User: The target is an AP2/ERF domain-containing protein.

Target sequence: MNWREVFDYDRDTGKLFWKISPSKSVKIGQEAGSTRVDNDGSEFKILRFNGATKLIHHVVWEMFNGPIAPGEVIRHENKDRTDNRIENLIKMRRGSIAHGTSVRADNTSGVKGVGFHKRCGKWVARIYVDGTPIYLGAYDKLENAAKARRQAEIKYGFTVNGDEK

Starting minibinder: DEEEEEEAEEFALEVFRDISKYKKDDKEIVKNLLEFLEMAESLLKNDDDLARLYTLQERYYDFIDDQ

Predicted starting complex, target first:
Amino acid sequence: MNWREVFDYDRDTGKLFWKISPSKSVKIGQEAGSTRVDNDGSEFKILRFNGATKLIHHVVWEMFNGPIAPGEVIRHENKDRTDNRIENLIKMRRGSIAHGTSVRADNTSGVKGVGFHKRCGKWVARIYVDGTPIYLGAYDKLENAAKARRQAEIKYGFTVNGDEK
Amino acid sequence: DEEEEEEAEEFALEVFRDISKYKKDDKEIVKNLLEFLEMAESLLKNDDDLARLYTLQERYYDFIDDQ
Repeated sequence: MNWREVFDYDRDTGKLFWKISPSKSVKIGQEAGSTRVDNDGSEFKILRFNGATKLIHHVVWEMFNGPIAPGEVIRHENKDRTDNRIENLIKMRRGSIAHGTSVRADNTSGVKGVGFHKRCGKWVARIYVDGTPIYLGAYDKLENAAKARRQAEIKYGFTVNGDEK
Repeated sequence: DEEEEEEAEEFALEVFRDISKYKKDDKEIVKNLLEFLEMAESLLKNDDDLARLYTLQERYYDFIDDQ
């Protein structure tokens, strides 16, 4: 996408302004986007374009540096996620997931809190503790996911029956 | 097999939909959530979910850096 055909960018403020009118409600020269507050109170600047939500810091990054590749994460250096000045944006490569780094092979097969994700070929494990869910990991083998669940049951003091709280 | 796959995909999607409720006060837990998000990206079909995923990735990396 050639974002420079869609937006003007103010480098001093990090703000985008529409160069086109993609819908009747959008005027040329109008500031693009709004602040979204997620469930955890975190704020991000987003916009809608052609029916899709776009992160403004992604659009800004791409205007200067080209497409964001798979496995790249664009972050705000000063941790203010509404400050989209290009000088505040950094790129990092996310770490690879280490398969087989799970606990030793003393395995039990438990289905409670374990589900299979066929597209990735992984078993996903979670546990609820006092109504709060905890993600335990994704594993190549069912027995490793079940082991992770069992260890979590021990760590959090589950009942003899393994009931979730 | 189709029912098992649907249940497993729903299980993973349920984790993503409810991820704001998951415990995030431990570096190891948050590292596991980041690994989940990398896996979950292949499940997400729409740009709204993907945008939310990318915002969570940034937040979780910020937490891990604890700077």

Every gain, loss or lack of change discussed here, like every structure, is computed rather than measured.

What happens with serine in place of the binder's Ala12 and asparagine in place of its Ser42?

Model: The predicted effect is neutral, so the starting design remains the reference, the best design so far. Binder Ala12 and Ser42 only graze target His117 and Arg119, respectively, and neither replacement holds a lasting contact. There seems to be little to lose here.

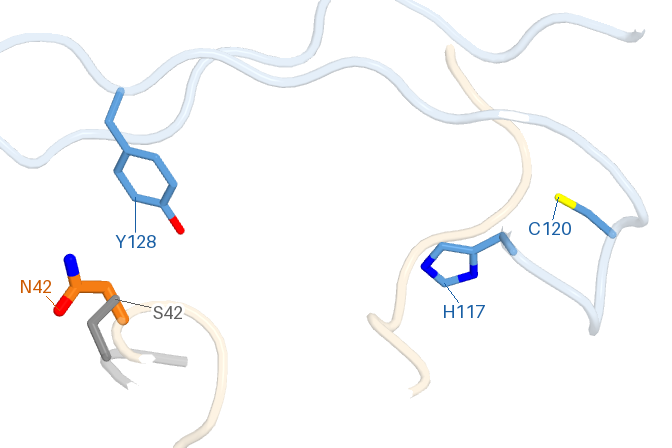
Asparagine (new, orange) in place of binder Ser42 (old, gray), with target His117, Cys120 and Tyr128 in blue. Dashes in these pictures mark polar contacts in a single prediction; the text follows the consensus of the predictions, so the two can differ.

User: What about glutamate in place of binder Arg59?

Model: Binding is expected to stay about the same, and the reference stands. Arginine forms salt bridges with target Asp38 and Asp40 but sits near the target's positive Arg81. Glutamate instead faces like charges at the two aspartates, while gaining a hydrogen bond to target Ser42. In this mixed patch, either charge may bring its own penalty.

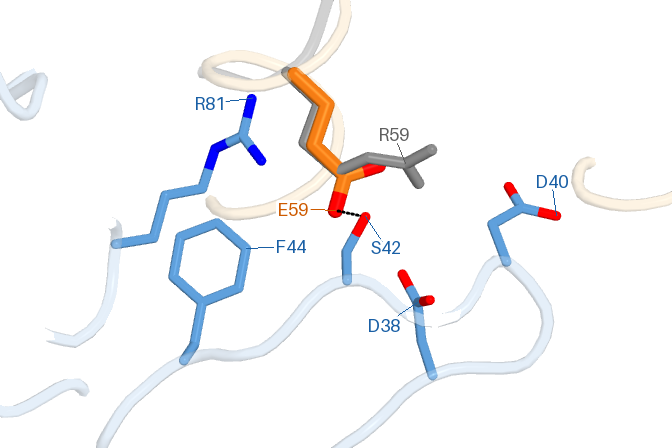
Glutamate in place of binder Arg59, among target Asp38, Asp40, Ser42, Phe44 and Arg81.

User: And aspartate in place of binder Glu35, with glutamine in place of Arg59?

Model: This pair is predicted to boost binding and becomes the reference. Binder position 35 has no stable contact before or after. Gln59 gives up the salt bridges, hydrogen-bonds to target Asp38 and Ser42, and still lies against Phe44 and Arg81. A neutral amide plausibly suits the mixed charges, although this step does not separate the two mutations.

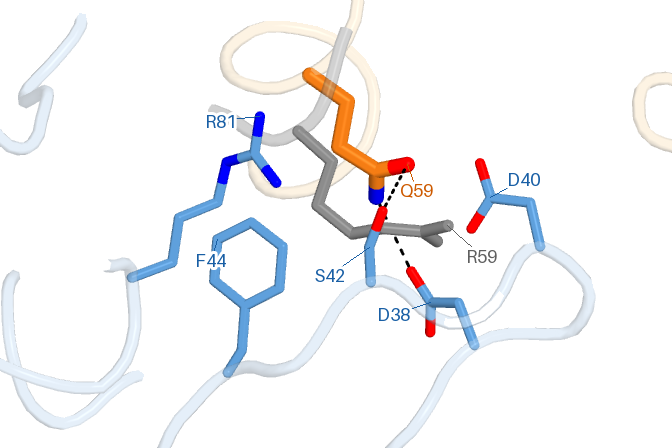
Glutamine in place of binder Arg59, beside target Asp38, Ser42, Phe44 and Arg81.

User: How does the binder fare with methionine in place of Phe11 and glutamine in place of Asp62?

Model: There is a large predicted loss, so neither is kept. Met11 reaches target Val124 and Arg126, where the reference's phenylalanine has no firm hold. Gln62 stays against target Lys79 but lacks aspartate's salt bridges to Arg75 and Arg81. The missing charge is the likelier cause, though binder Gln59 also loses some packing.

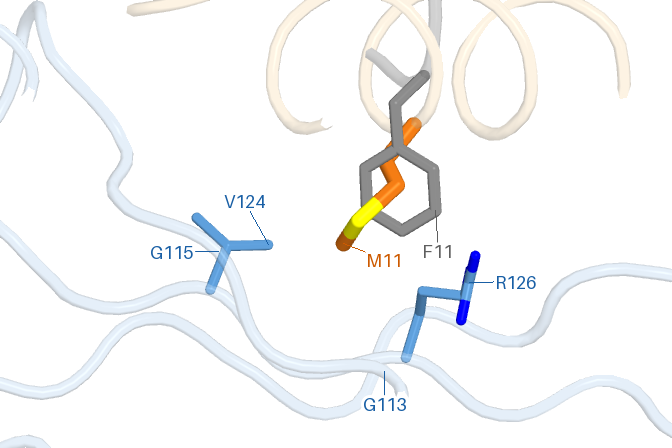
Methionine in place of binder Phe11, near target Val124 and Arg126, with the old binder overlaid on the new pose.

User: What does valine in place of binder Ala51 do?

Model: It is expected to hurt, and alanine stays. Both side chains rest against Thr53 and Leu55 on a target strand, so the contacts alone do not explain it. The binder shifts, perhaps because a branched side chain needs more room.

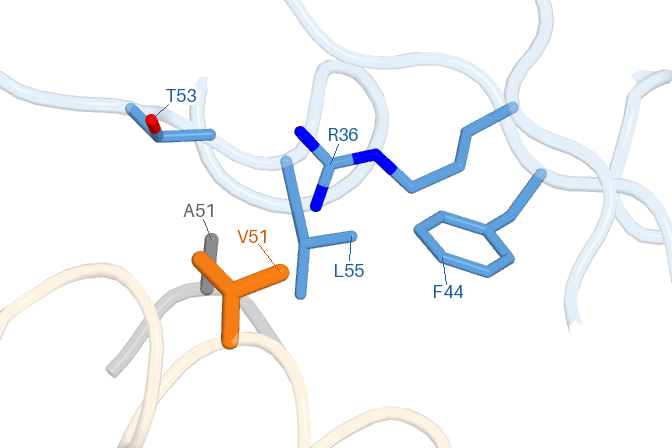
Valine in place of binder Ala51, with target Phe44, Thr53 and Leu55.

User: Suppose the binder has alanine in place of Glu38 and asparagine in place of Asp65.

Model: Together they are predicted to destabilize the complex and are set aside. Ala38 touches target Arg94, as glutamate does. Uncharged Asn65 loses the salt bridge to target Arg75, and binder Tyr61 also slips off that arginine. New salt bridges elsewhere apparently fail to compensate, but this step alone cannot assign the blame.

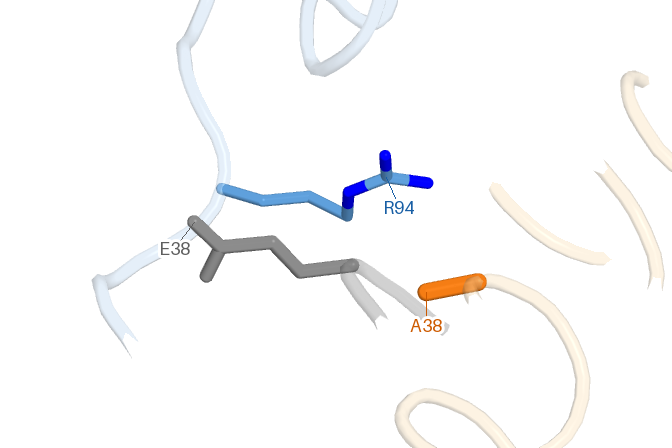
Alanine in place of binder Glu38, next to target Arg94.

User: What about serine in place of binder Ala8 and tryptophan in place of Glu41?

Model: The predicted effect is negative, leaving the reference unchanged. Ser8 adds only glancing contact with target His117 and Arg126. Trp41 leans on target Pro70 but gives up glutamate's salt bridge to Arg94, which may be worth more than the new nonpolar contact.

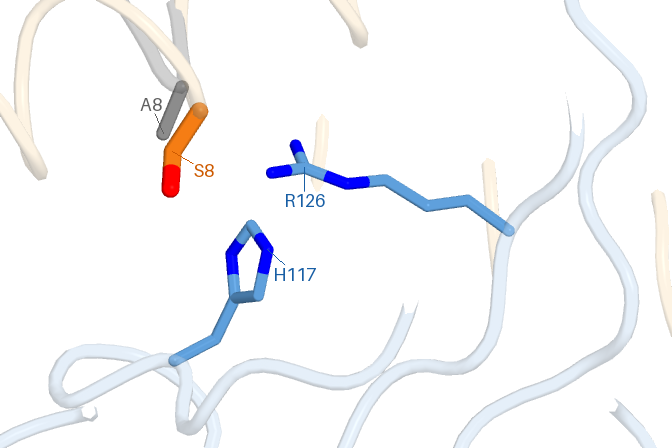
Serine in place of binder Ala8, near target His117 and Arg126, with the old binder superimposed on the new pose.

User: And threonine in place of binder Ile29?

Model: No real change is predicted, so isoleucine stays. Neither the reference's Ile29 nor the threonine engages the target consistently, which probably explains why a smaller, more polar side chain is tolerated.

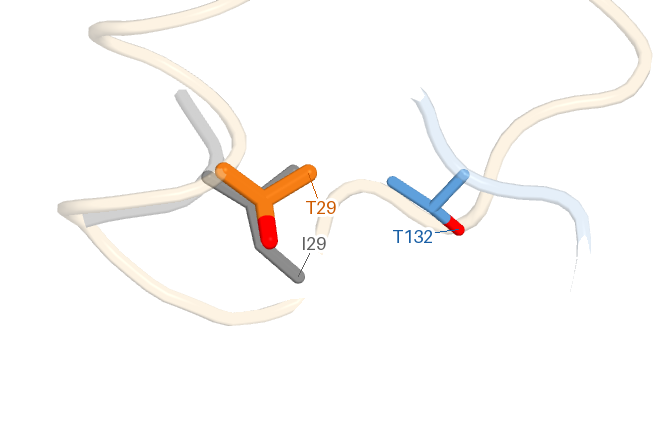
Threonine in place of binder Ile29, near target Thr132, with the old binder overlaid on the new pose.

User: What does alanine in place of binder Glu38 do by itself?

Model: Alone, it is expected to help, and it joins the reference. Ala38 keeps the contact with target Arg94 and adds one with Ile97, while binder Glu4 reaches target Arg104. A small nonpolar side chain may let the second helix settle more comfortably. This also points to the mutation at binder Asp65 as the liability in the earlier pair.

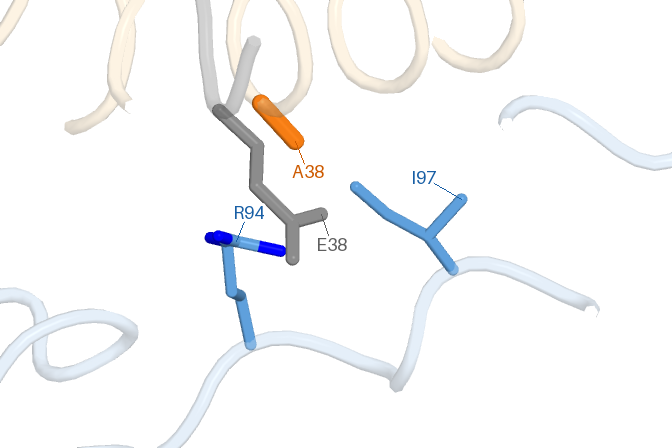
Alanine in place of binder Glu38, with target Arg94 and Ile97.

User: How about tryptophan in place of binder Glu4 and tyrosine in place of Phe11?

Model: Predicted binding is essentially level, and the pair is not adopted. Position 4 trades target Arg104 for Gly115, Val124 and Arg126. Position 11, which in the current reference meets target Arg126 and Tyr135, keeps only Tyr135. The first helix seems to exchange partners without net benefit.

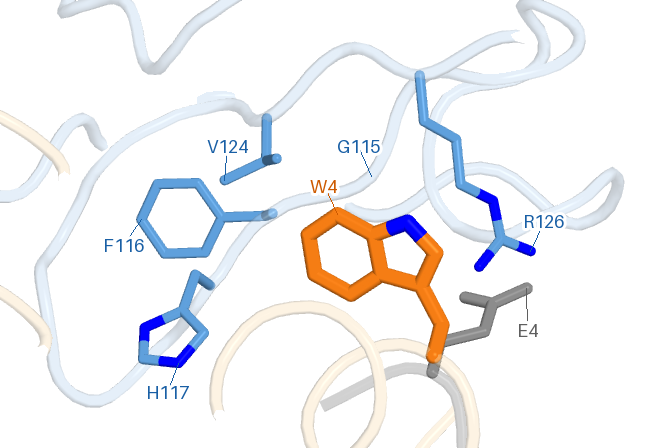
Tryptophan in place of binder Glu4, near target Gly115, Val124 and Arg126, with the old binder aligned to the new pose.

User: What if tyrosine in place of binder Phe11 comes with methionine in place of Glu58?

Model: That is predicted to diminish binding sharply, so both are dropped. The binder takes a different pose, with Tyr11 making no sustained contact. Glu58 hydrogen-bonds to target His57 and to both the side chain and backbone of His76. Methionine still fits against target Phe44, His57 and Arg81 but makes none of those bonds. Since Tyr11 is tolerated in the previous step, losing this polar network is the probable cause.

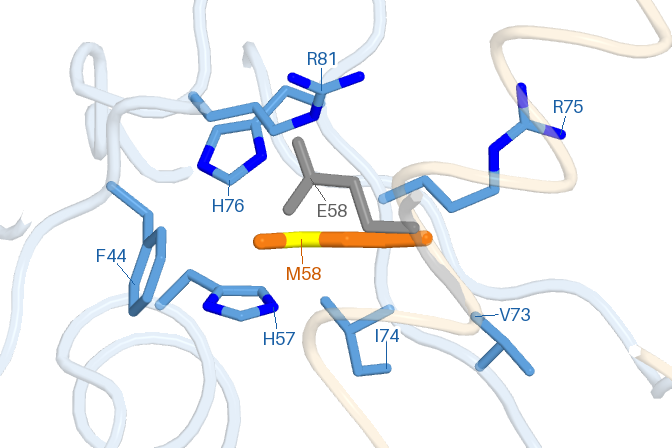
Methionine in place of binder Glu58, among target Phe44, His57, His76 and Arg81.

User: What follows from glutamine in place of binder Glu4 and alanine in place of Asp48?

Model: A predicted loss, and the reference holds. Gln4 finds a hydrogen bond to target Ser109 in exchange for the Arg104 contact. Ala48 cannot reproduce aspartate's salt bridge to target Arg48 or its hydrogen bonds to Thr53. Neighboring contacts go too, suggesting that Asp48 secures the start of the third helix.

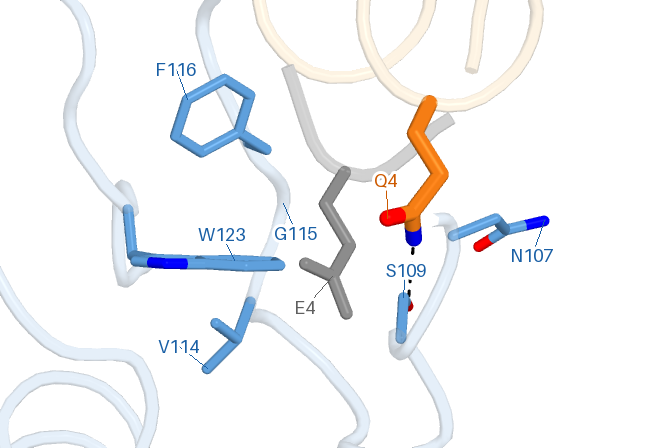
Glutamine in place of binder Glu4, near target Asn107 and Ser109, with the old binder overlaid on the new pose.

User: And serine in place of binder Asp47, with methionine in place of Gln57?

Model: These mutations are predicted to stabilize the complex, and both enter the reference. Ser47 stays against target Ala52 and swaps a salt bridge with Lys54 for a hydrogen bond to the Thr53 backbone. Position 57 moves from target Val73 to Arg94, whose long carbon stem could suit methionine. Either mutation, or both, may be responsible.

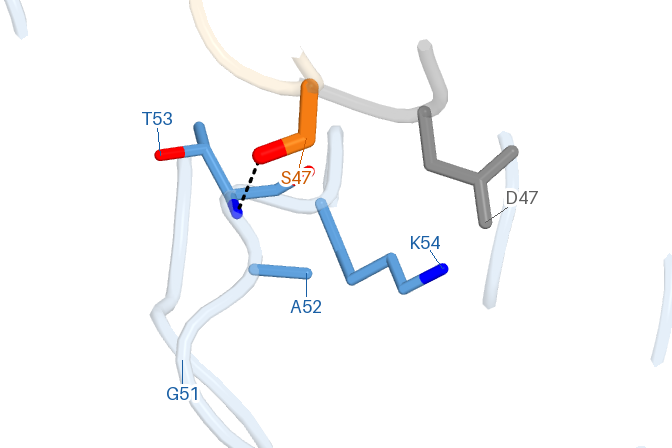
Serine in place of binder Asp47, beside target Ala52, Thr53 and Lys54.

User: What about glutamine in place of binder Tyr54 and leucine in place of Thr55?

Model: The predicted effect is strongly negative, so neither carries forward. Both original residues press against target Leu55, and both replacements lose it, though position 54 retains target His58 and position 55 retains Phe44. Uncovering this hydrophobic spot is a plausible cause, with each mutation's share unknown.

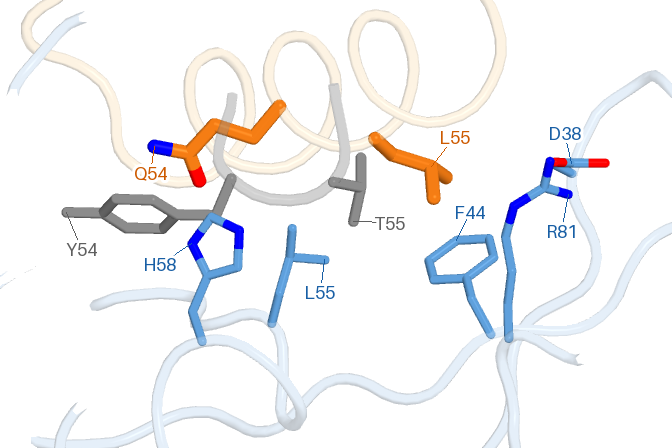
Glutamine in place of binder Tyr54 and leucine in place of Thr55, with target Phe44, Leu55 and His58.

User: How does asparagine in place of binder Lys31 fare?

Model: It is expected to make little difference, and lysine stays. Lys31 merely brushes target His99, and asparagine has no regular partner, so this position probably contributes little.

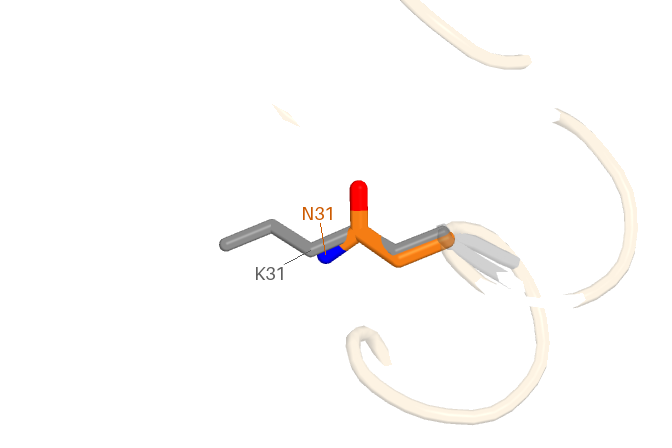
Asparagine in place of binder Lys31, with the old binder overlaid on the new pose and no target residue near enough to draw.

User: And lysine in place of binder Met57?

Model: This mutation is expected to hurt badly, so methionine remains. Lysine loses the packing against target Arg94 and only skims Val73. Binder Glu41 also loses its salt bridge to that arginine. A positive charge here may repel Arg94 and disrupt both interactions.

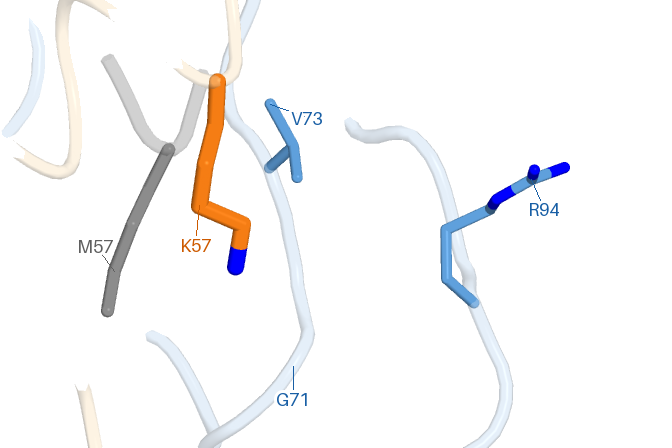
Lysine in place of binder Met57, with target Gly71, Val73 and Arg94.

User: What happens with histidine in place of binder Ile29 and alanine in place of Tyr61?

Model: The pair is predicted to diminish binding and is not kept. Position 29 again has no lasting contact. Ala61 still meets target Arg75 and Met92 but no longer reaches His99, and the salt bridge from binder Glu41 to target Arg94 disappears. Removing the aromatic ring is the likelier cause, given that position 29 tolerates threonine.

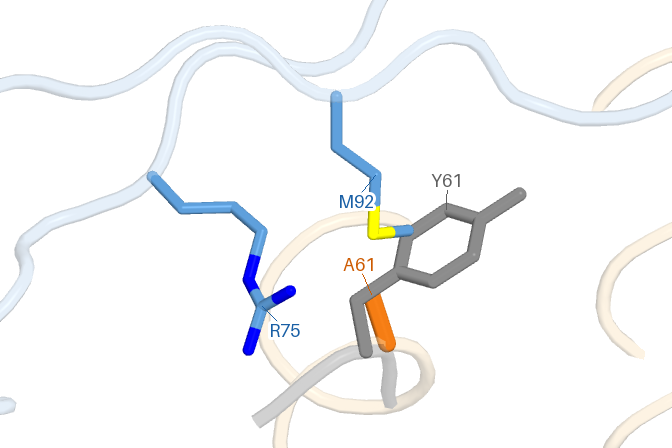
Alanine in place of binder Tyr61, near target Arg75 and Met92, with the old binder superimposed on the new pose.

User: Which design comes out best overall?

Model: The best is the current reference: DEEEEEEAEEFALEVFRDISKYKKDDKEIVKNLLDFLAMAESLLKNSDDLARLYTLMEQYYDFIDDQ

It carries Asp35, Ala38, Ser47, Met57 and Gln59, with a large predicted gain over the start and a confidently modelled interface.

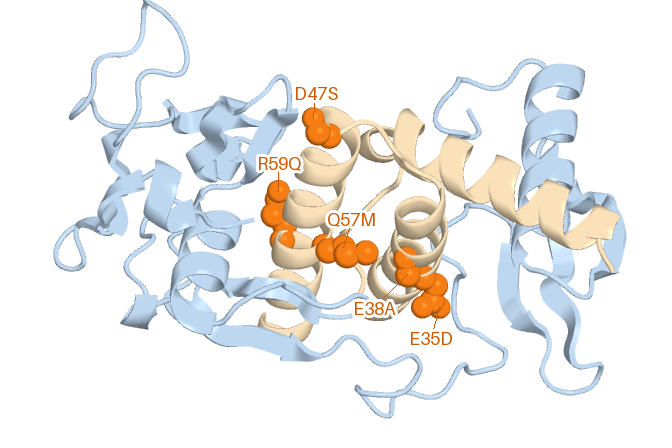
The whole complex, with the target pale blue, the binder pale orange and side chains that differ from the start as orange spheres.

User: What does this target want from a binder?

Model: The predictions favor an interface carried by the binder's third helix, with acidic side chains at specific sites. Binder Asp48 pairs with target Arg48, Glu58 hydrogen-bonds to target His76, and Asp62, Asp65 and Asp66 meet the target's basic patch of Arg75, Lys79 and Arg81.

Around target Phe44 and Leu55, they favor a small Ala51, an aromatic Tyr54 and a compact Thr55 on the binder. Binder Tyr61 supplies a ring against target Met92 and His99. Neutral hydrogen-bonding side chains appear to suit binder positions 47 and 59. Target Arg94 is best served by the binder's small Ala38, acidic Glu41 and nonpolar Met57.

They disfavor lysine at binder position 57 and valine at 51. Less certainly, because those mutations come in pairs, they also disfavor neutralizing the acids at 41, 48, 58, 62 and 65 or removing the rings at 54 and 61. The mutations tried in the first helix and at positions 29 and 31 show no sign of a predicted benefit.